The target was the Novel toxin 16 domain-containing protein from Bradyrhizobium sp.

Target sequence: MVAVQQCSDAVKNFLQNNVNQICKPYPRRCRPGDSCQSMDDRIVQFSQCANARKTIDDVCFGGGDYGHQIAYTSARQDAAICVGLTPTAHRHDDS

Starting nanobody, numbered sequentially along the chain: EVQLVESGGGVVQPGGSLRLSCVASRIIVSLYNMAWYRQTPGNQRDWLATILSSGTTLYADSVKGRFTVSRDNAKNTVYLQMNSLRPEDTALYYCRDLPNDYWGQGTLVTVSS

Here is the predicted structure of the unmutated complex.
Amino acid sequence: MVAVQQCSDAVKNFLQNNVNQICKPYPRRCRPGDSCQSMDDRIVQFSQCANARKTIDDVCFGGGDYGHQIAYTSARQDAAICVGLTPTAHRHDDS
Amino acid sequence: EVQLVESGGGVVQPGGSLRLSCVASRIIVSLYNMAWYRQTPGNQRDWLATILSSGTTLYADSVKGRFTVSRDNAKNTVYLQMNSLRPEDTALYYCRDLPNDYWGQGTLVTVSS
Repeated sequence: MVAVQQCSDAVKNFLQNNVNQICKPYPRRCRPGDSCQSMDDRIVQFSQCANARKTIDDVCFGGGDYGHQIAYTSARQDAAICVGLTPTAHRHDDS
Repeated sequence: EVQLVESGGGVVQPGGSLRLSCVASRIIVSLYNMAWYRQTPGNQRDWLATILSSGTTLYADSVKGRFTVSRDNAKNTVYLQMNSLRPEDTALYYCRDLPNDYWGQGTLVTVSS
């Protein structure tokens, strides 16, 4: 089933430009050994991209656009990877 | 957990005005994209307005020029100012935290002569 656009073209174009500005360029994934600051920055970047994708999908496509859904899920997963590595990068307080 | 509490609904005459409030807990509304929807029985919820975390506002064509979304960060509250109300604006109005899929309980607006 193809998601039907439910917002005006002006709103869709604005939100799509917002996605393009926030999600491009897309940072590489966090990995063990990345600095705390770089992982914190990427958590913000991935989360902002996920929020932009969710917004256009919900506002314009009722949450039904496959492309925005995949991109939303991927950005959330990329943020979660950084969150999961944070204790390693920050060194545990008591170790 | 996040809670969204809508209020300010009521009965108003055509051409009248109401201001709806959405008070949030456990999130800071200025960090999220917040939206207003409405629903009539037997229909899906209709998107009305969004205020982005940046402060930019967007509106559905059916309400543009009549409704204004805003927020007060000190009160952690999002507002929907509704002017020039019509009988077809009668609905249950919802506040939503778009990024986190939270819905408020809704507030009923009835526009009748």

Every structure and outcome here was computed, and none was measured in a laboratory.

The first mutant carried N33→F/L58→M, and its complex was predicted to form far less readily than the starting one. In CDR1, N33 had hydrogen-bonded to target T55, while L58 in CDR2 had rested against target F14 and L15. The mutant found no reliable placement, and the two swaps could not be judged separately. The starting design remained the incumbent.

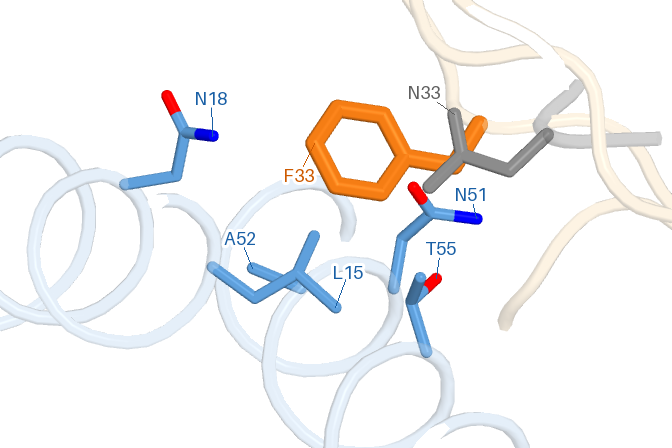
N33→F near target N18, N51 and T55, with the old side chain gray, the new one orange and target residues blue. The close-ups each come from a single predicted structure, whose polar contacts are dashed; a bond that most other predictions lack is treated as absent in the text.

The P99→L mutant was predicted to associate more readily, and it became the incumbent. Both side chains at this CDR3 position lay against target N51, but binder R96 now also pressed against target D58. Removing proline's ring may have let the loop settle better.

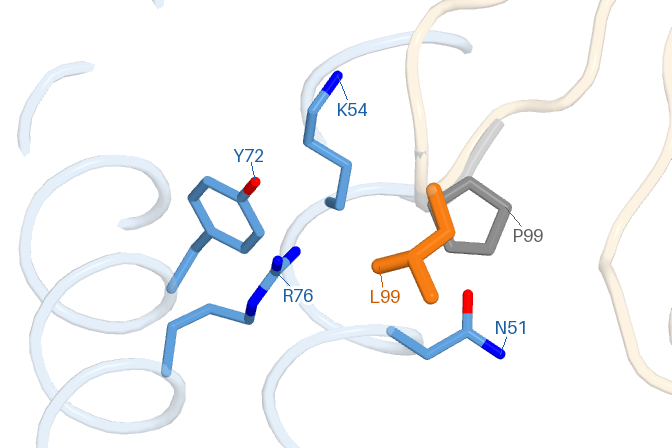
P99→L near target N51, K54, Y72 and R76.

Compared with the incumbent, N33→D showed about the same predicted affinity and was not kept. Aspartate preserved the hydrogen bond to target T55 and sat closer against it. Either short polar side chain seemed to serve.

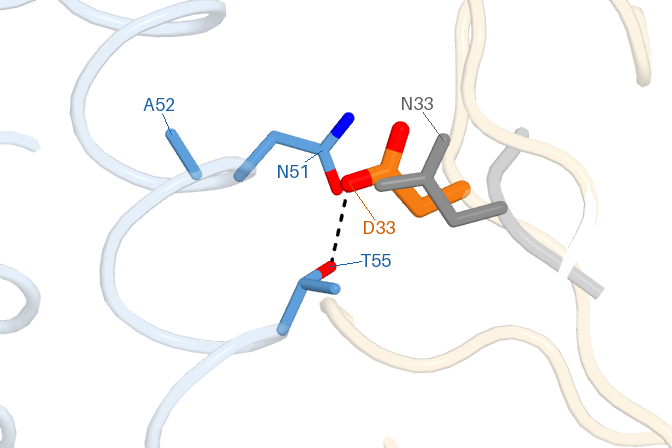
N33→D beside target N51, A52 and T55.

Under N33→Y, predicted affinity moved downward. Tyrosine lay against target N51 and T55, but traded the T55 hydrogen bond for one to target N18. Despite new contacts from binder L52 and L99, the ring probably fitted less well than a short polar group.

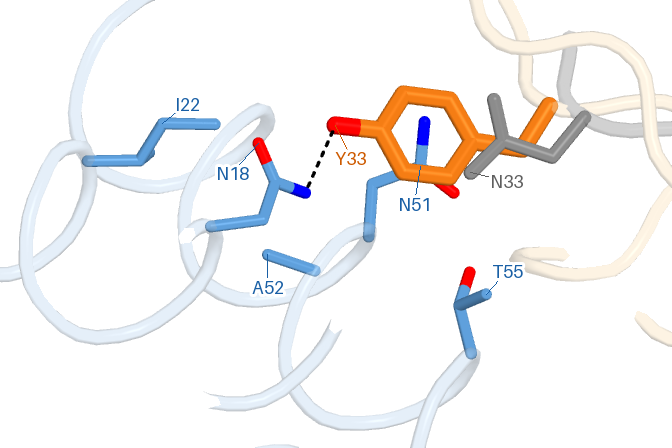
N33→Y near target N18, N51 and T55.

With L52→F, the target was expected to be held far more weakly. This CDR2 leucine had only grazed target F14, L15 and T55, yet phenylalanine left the binder without a dependable placement. There may have been too little room for a ring.

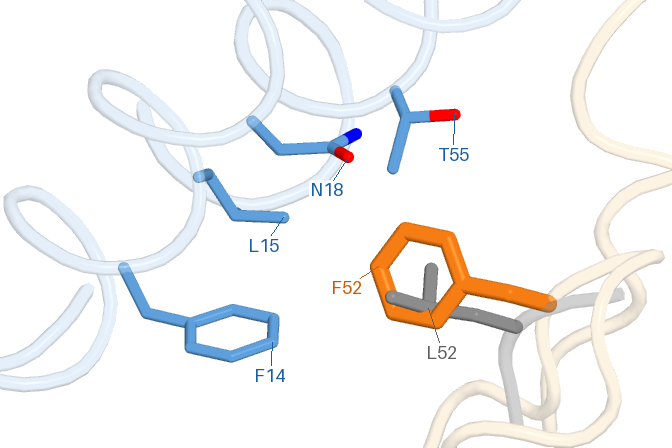
L52→F among target F14, L15, N18 and T55.

Once D101→N was introduced, the binder was predicted to bind about as before, so the incumbent stayed. In CDR3, D101 had formed a salt bridge with target K54 while sitting near the like-charged target D58. Asparagine hydrogen-bonded to K54 instead, and relief from repulsion may have offset the lost attraction.

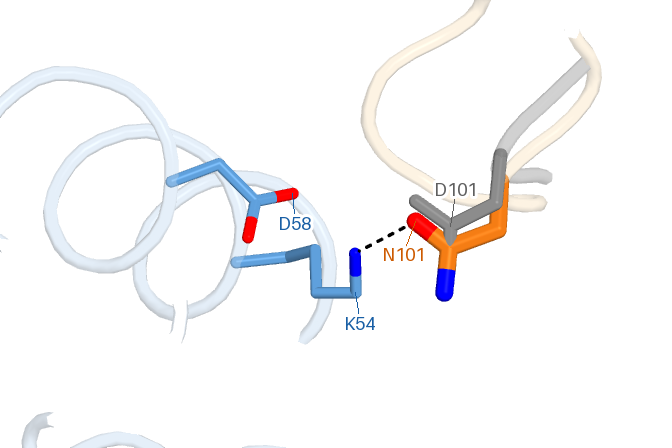
D101→N beside target K54 and D58.

When the binder underwent Y32→N, its complex was predicted to form more readily, making this the new incumbent. The CDR1 tyrosine had made no lasting contact, and asparagine merely brushed target N51. However, binder N33 now leaned on N51 and binder L98 on target D58, suggesting that the smaller residue helped its neighbors seat themselves.

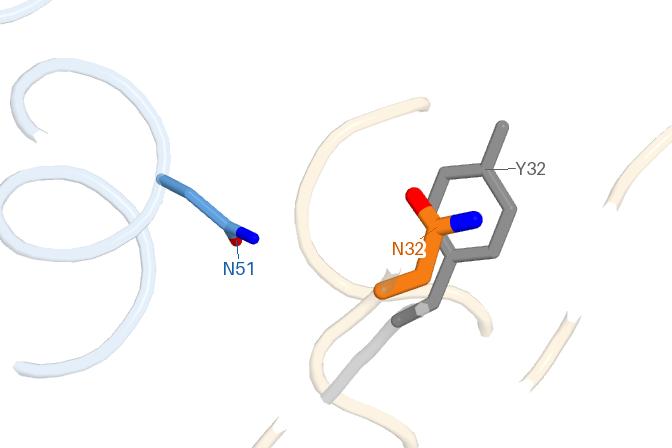
Y32→N near target N51.

The L52→F/T56→I mutant was predicted to associate far less readily. L52 had skimmed the target around F14 and L15, and T56, also in CDR2, had rested on F14. No trustworthy arrangement emerged. Since L52→F alone had already done the same, this said little about isoleucine at 56.

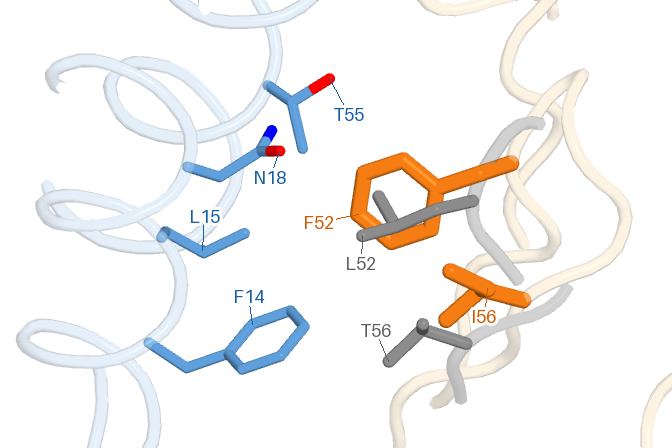
L52→F/T56→I near target F14, L15, N18 and T55.

Relative to the incumbent, L52→V/D101→E showed a large loss of predicted affinity. The shorter valine gave up leucine's light contacts. Glutamate kept the salt bridge to target K54, but binder L98 lost its backbone hydrogen bond to that lysine, and binder R96 fitted less closely against target D58. Either swap, or both, could have been responsible.

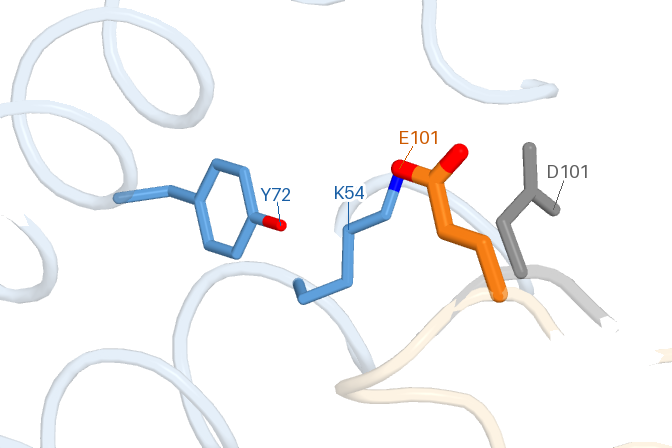
D101→E near target K54 and Y72.

Under S30→R/N33→D, predicted affinity moved upward, and the pair joined the incumbent. Neither residue at CDR1 position 30 made steady contact. D33 lay against target N51 and T55, keeping the hydrogen bond to T55 but losing the one to N51. Elsewhere, binder L52 settled on target L15, and binder L99 gained packing and a backbone hydrogen bond with target R76. N33→D had been neutral in an earlier background, but S30→R was never tried alone, so the credit stayed with the pair.

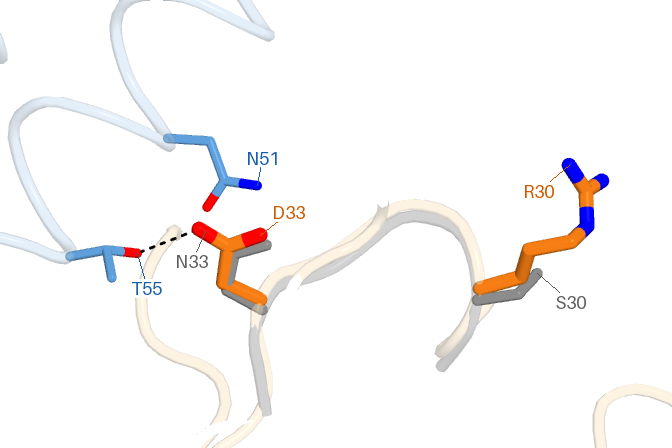
S30→R/N33→D, with target N51 and T55.

With L52→I, the target was expected to be held about equally tightly, and leucine stayed. The contact shifted from target L15 to its neighbor F14. This hydrophobic patch apparently accepted either aliphatic side chain of that size.

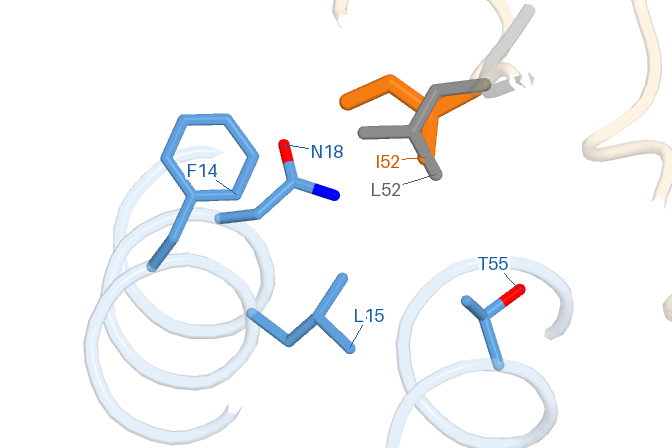
L52→I among target F14, L15, N18 and T55.

Once D33→I/L99→I was introduced, the binder was predicted to bind far more loosely. D33 had hydrogen-bonded to target T55. L99 had nestled against target A50, N51 and R76, its backbone bonding to target Y72 and R76. The mutant had no convincing placement. Isoleucine could not supply aspartate's hydrogen bond, though neither swap was tested alone.

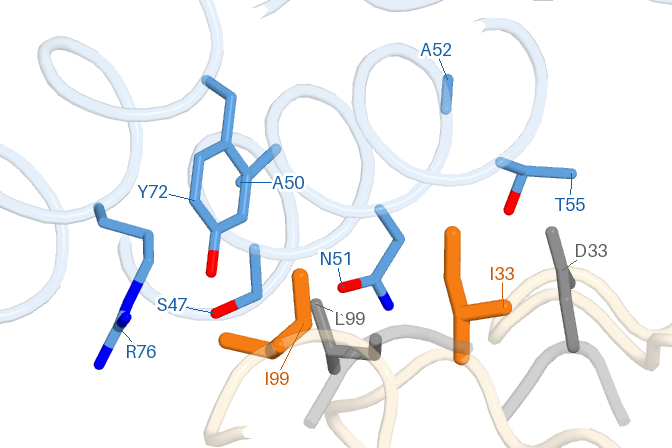
D33→I/L99→I near target A50, N51, T55, Y72 and R76.

When the binder underwent N100→Y, its complex was predicted to form about as readily, and the incumbent stood. This CDR3 residue exchanged a hydrogen bond to target R76 for packing against it. Binder L99 lost its hold on R76, and binder L52 its contact with target L15, so the ring may only have made up for those losses.

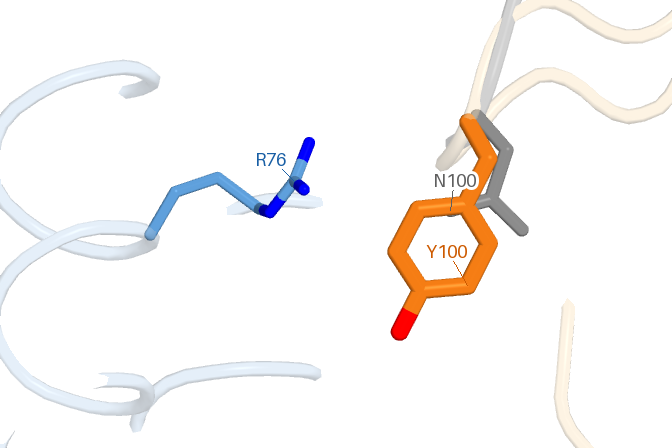
N100→Y beside target R76.

The L99→N mutant was predicted to associate about as readily as the incumbent and was set aside. Asparagine gave up leucine's wider packing but still touched target N51, hydrogen-bonding to its backbone and to target T55. The backbone bond to target R76 survived. Polar contacts seemed able to stand in for nonpolar ones here.

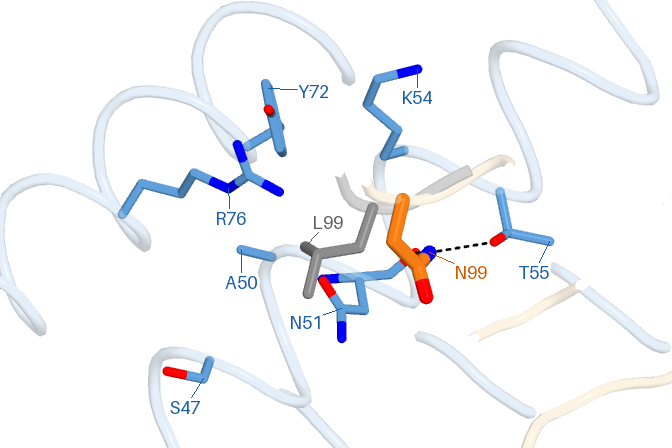
L99→N near target N51, T55 and R76.

Compared with the incumbent, L99→S showed essentially no change in predicted affinity, and leucine again remained. Serine retained only the contact with target N51, and binder N100 lost its hydrogen bond to target R76. The contacts did not explain this tolerance, but it hinted that the earlier gain at 99 owed more to removing proline than to adding leucine.

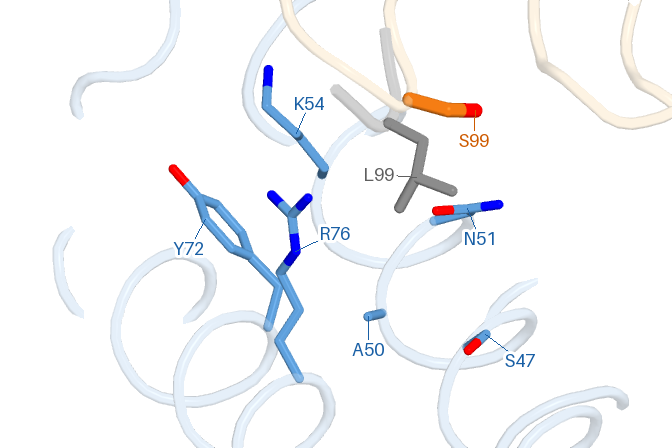
L99→S near target A50, N51, Y72 and R76.

Under R96→F, predicted affinity moved downward. The CDR3 arginine had lain along target D58 and formed a salt bridge with it, despite the positive target K54 nearby. Phenylalanine only skimmed both residues. The salt bridge and close fit were probably worth more than the repulsion cost.

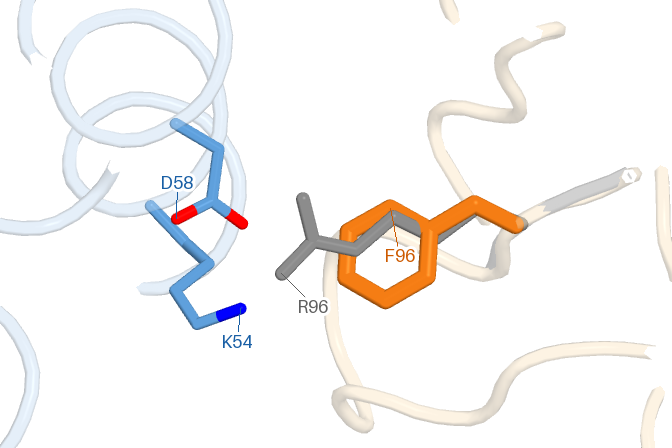
R96→F beside target K54 and D58.

With N32→Y/L99→E, the target was expected to be held far more weakly. Tyrosine brushed target N51, as asparagine had. Glutamate formed a salt bridge with target R76, but leucine's backbone bonds disappeared, along with binder N100's bond to R76 and binder D33's packing against N51. Restoring tyrosine undid an earlier favorable swap and likely contributed, while glutamate's share remained unknown.

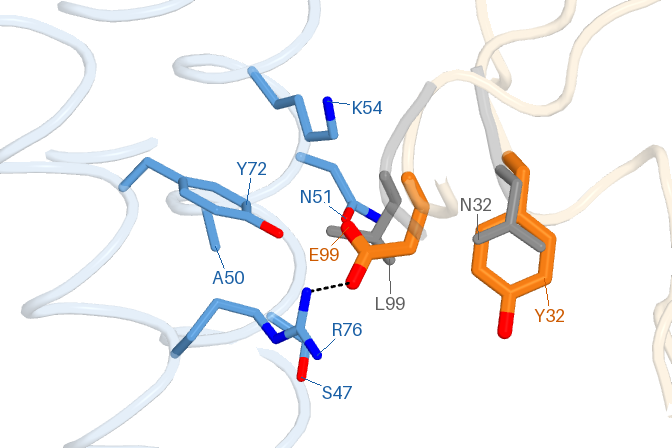
N32→Y/L99→E near target N51, Y72 and R76.

The best design overall carried S30→R/Y32→N/N33→D/P99→L. It had a confidently modelled interface and was predicted to bind far better than the starting nanobody.

Final sequence: EVQLVESGGGVVQPGGSLRLSCVASRIIVRLNDMAWYRQTPGNQRDWLATILSSGTTLYADSVKGRFTVSRDNAKNTVYLQMNSLRPEDTALYYCRDLLNDYWGQGTLVTVSS

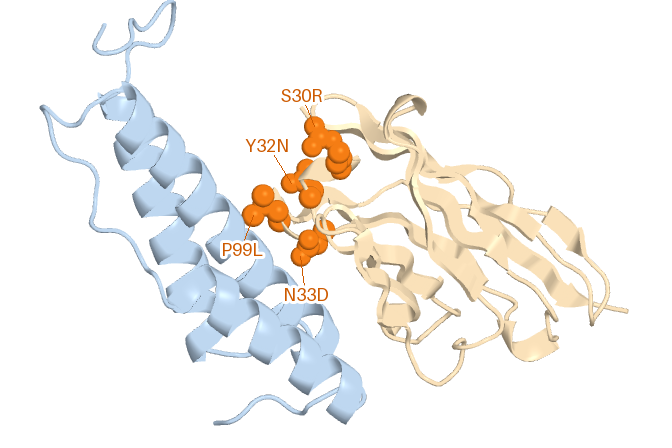
The final complex, with the target pale blue, the binder pale orange and the side chains that differ from the start as orange spheres.

Taken together, the predictions favored a binder that covered the target's hydrophobic helical patch and met the adjoining polar surface with well-matched side chains. Framework W47, which was never varied, covered target V11 and V59, while binder L52, T56 and L58 covered target F14 and L15. Position 52 suited leucine or isoleucine, and phenylalanine was strongly disfavored.

On the polar side, the predictions favored aspartate or asparagine at binder position 33 to hydrogen-bond with target T55, and asparagine over tyrosine at 32. Arginine at 30 was favored only as part of a pair with D33. In CDR3, arginine at 96 suited target D58, L98 lay against target T55 and D58, and either aspartate or asparagine at 101 could meet target K54. Positions 99 and 100, near target N51 and R76, were more forgiving: leucine, asparagine or serine served at 99, and asparagine or tyrosine at 100.

The side chains to avoid, on these predictions, were proline at 99 and the aromatic rings tried at 32, 33, 52 and 96.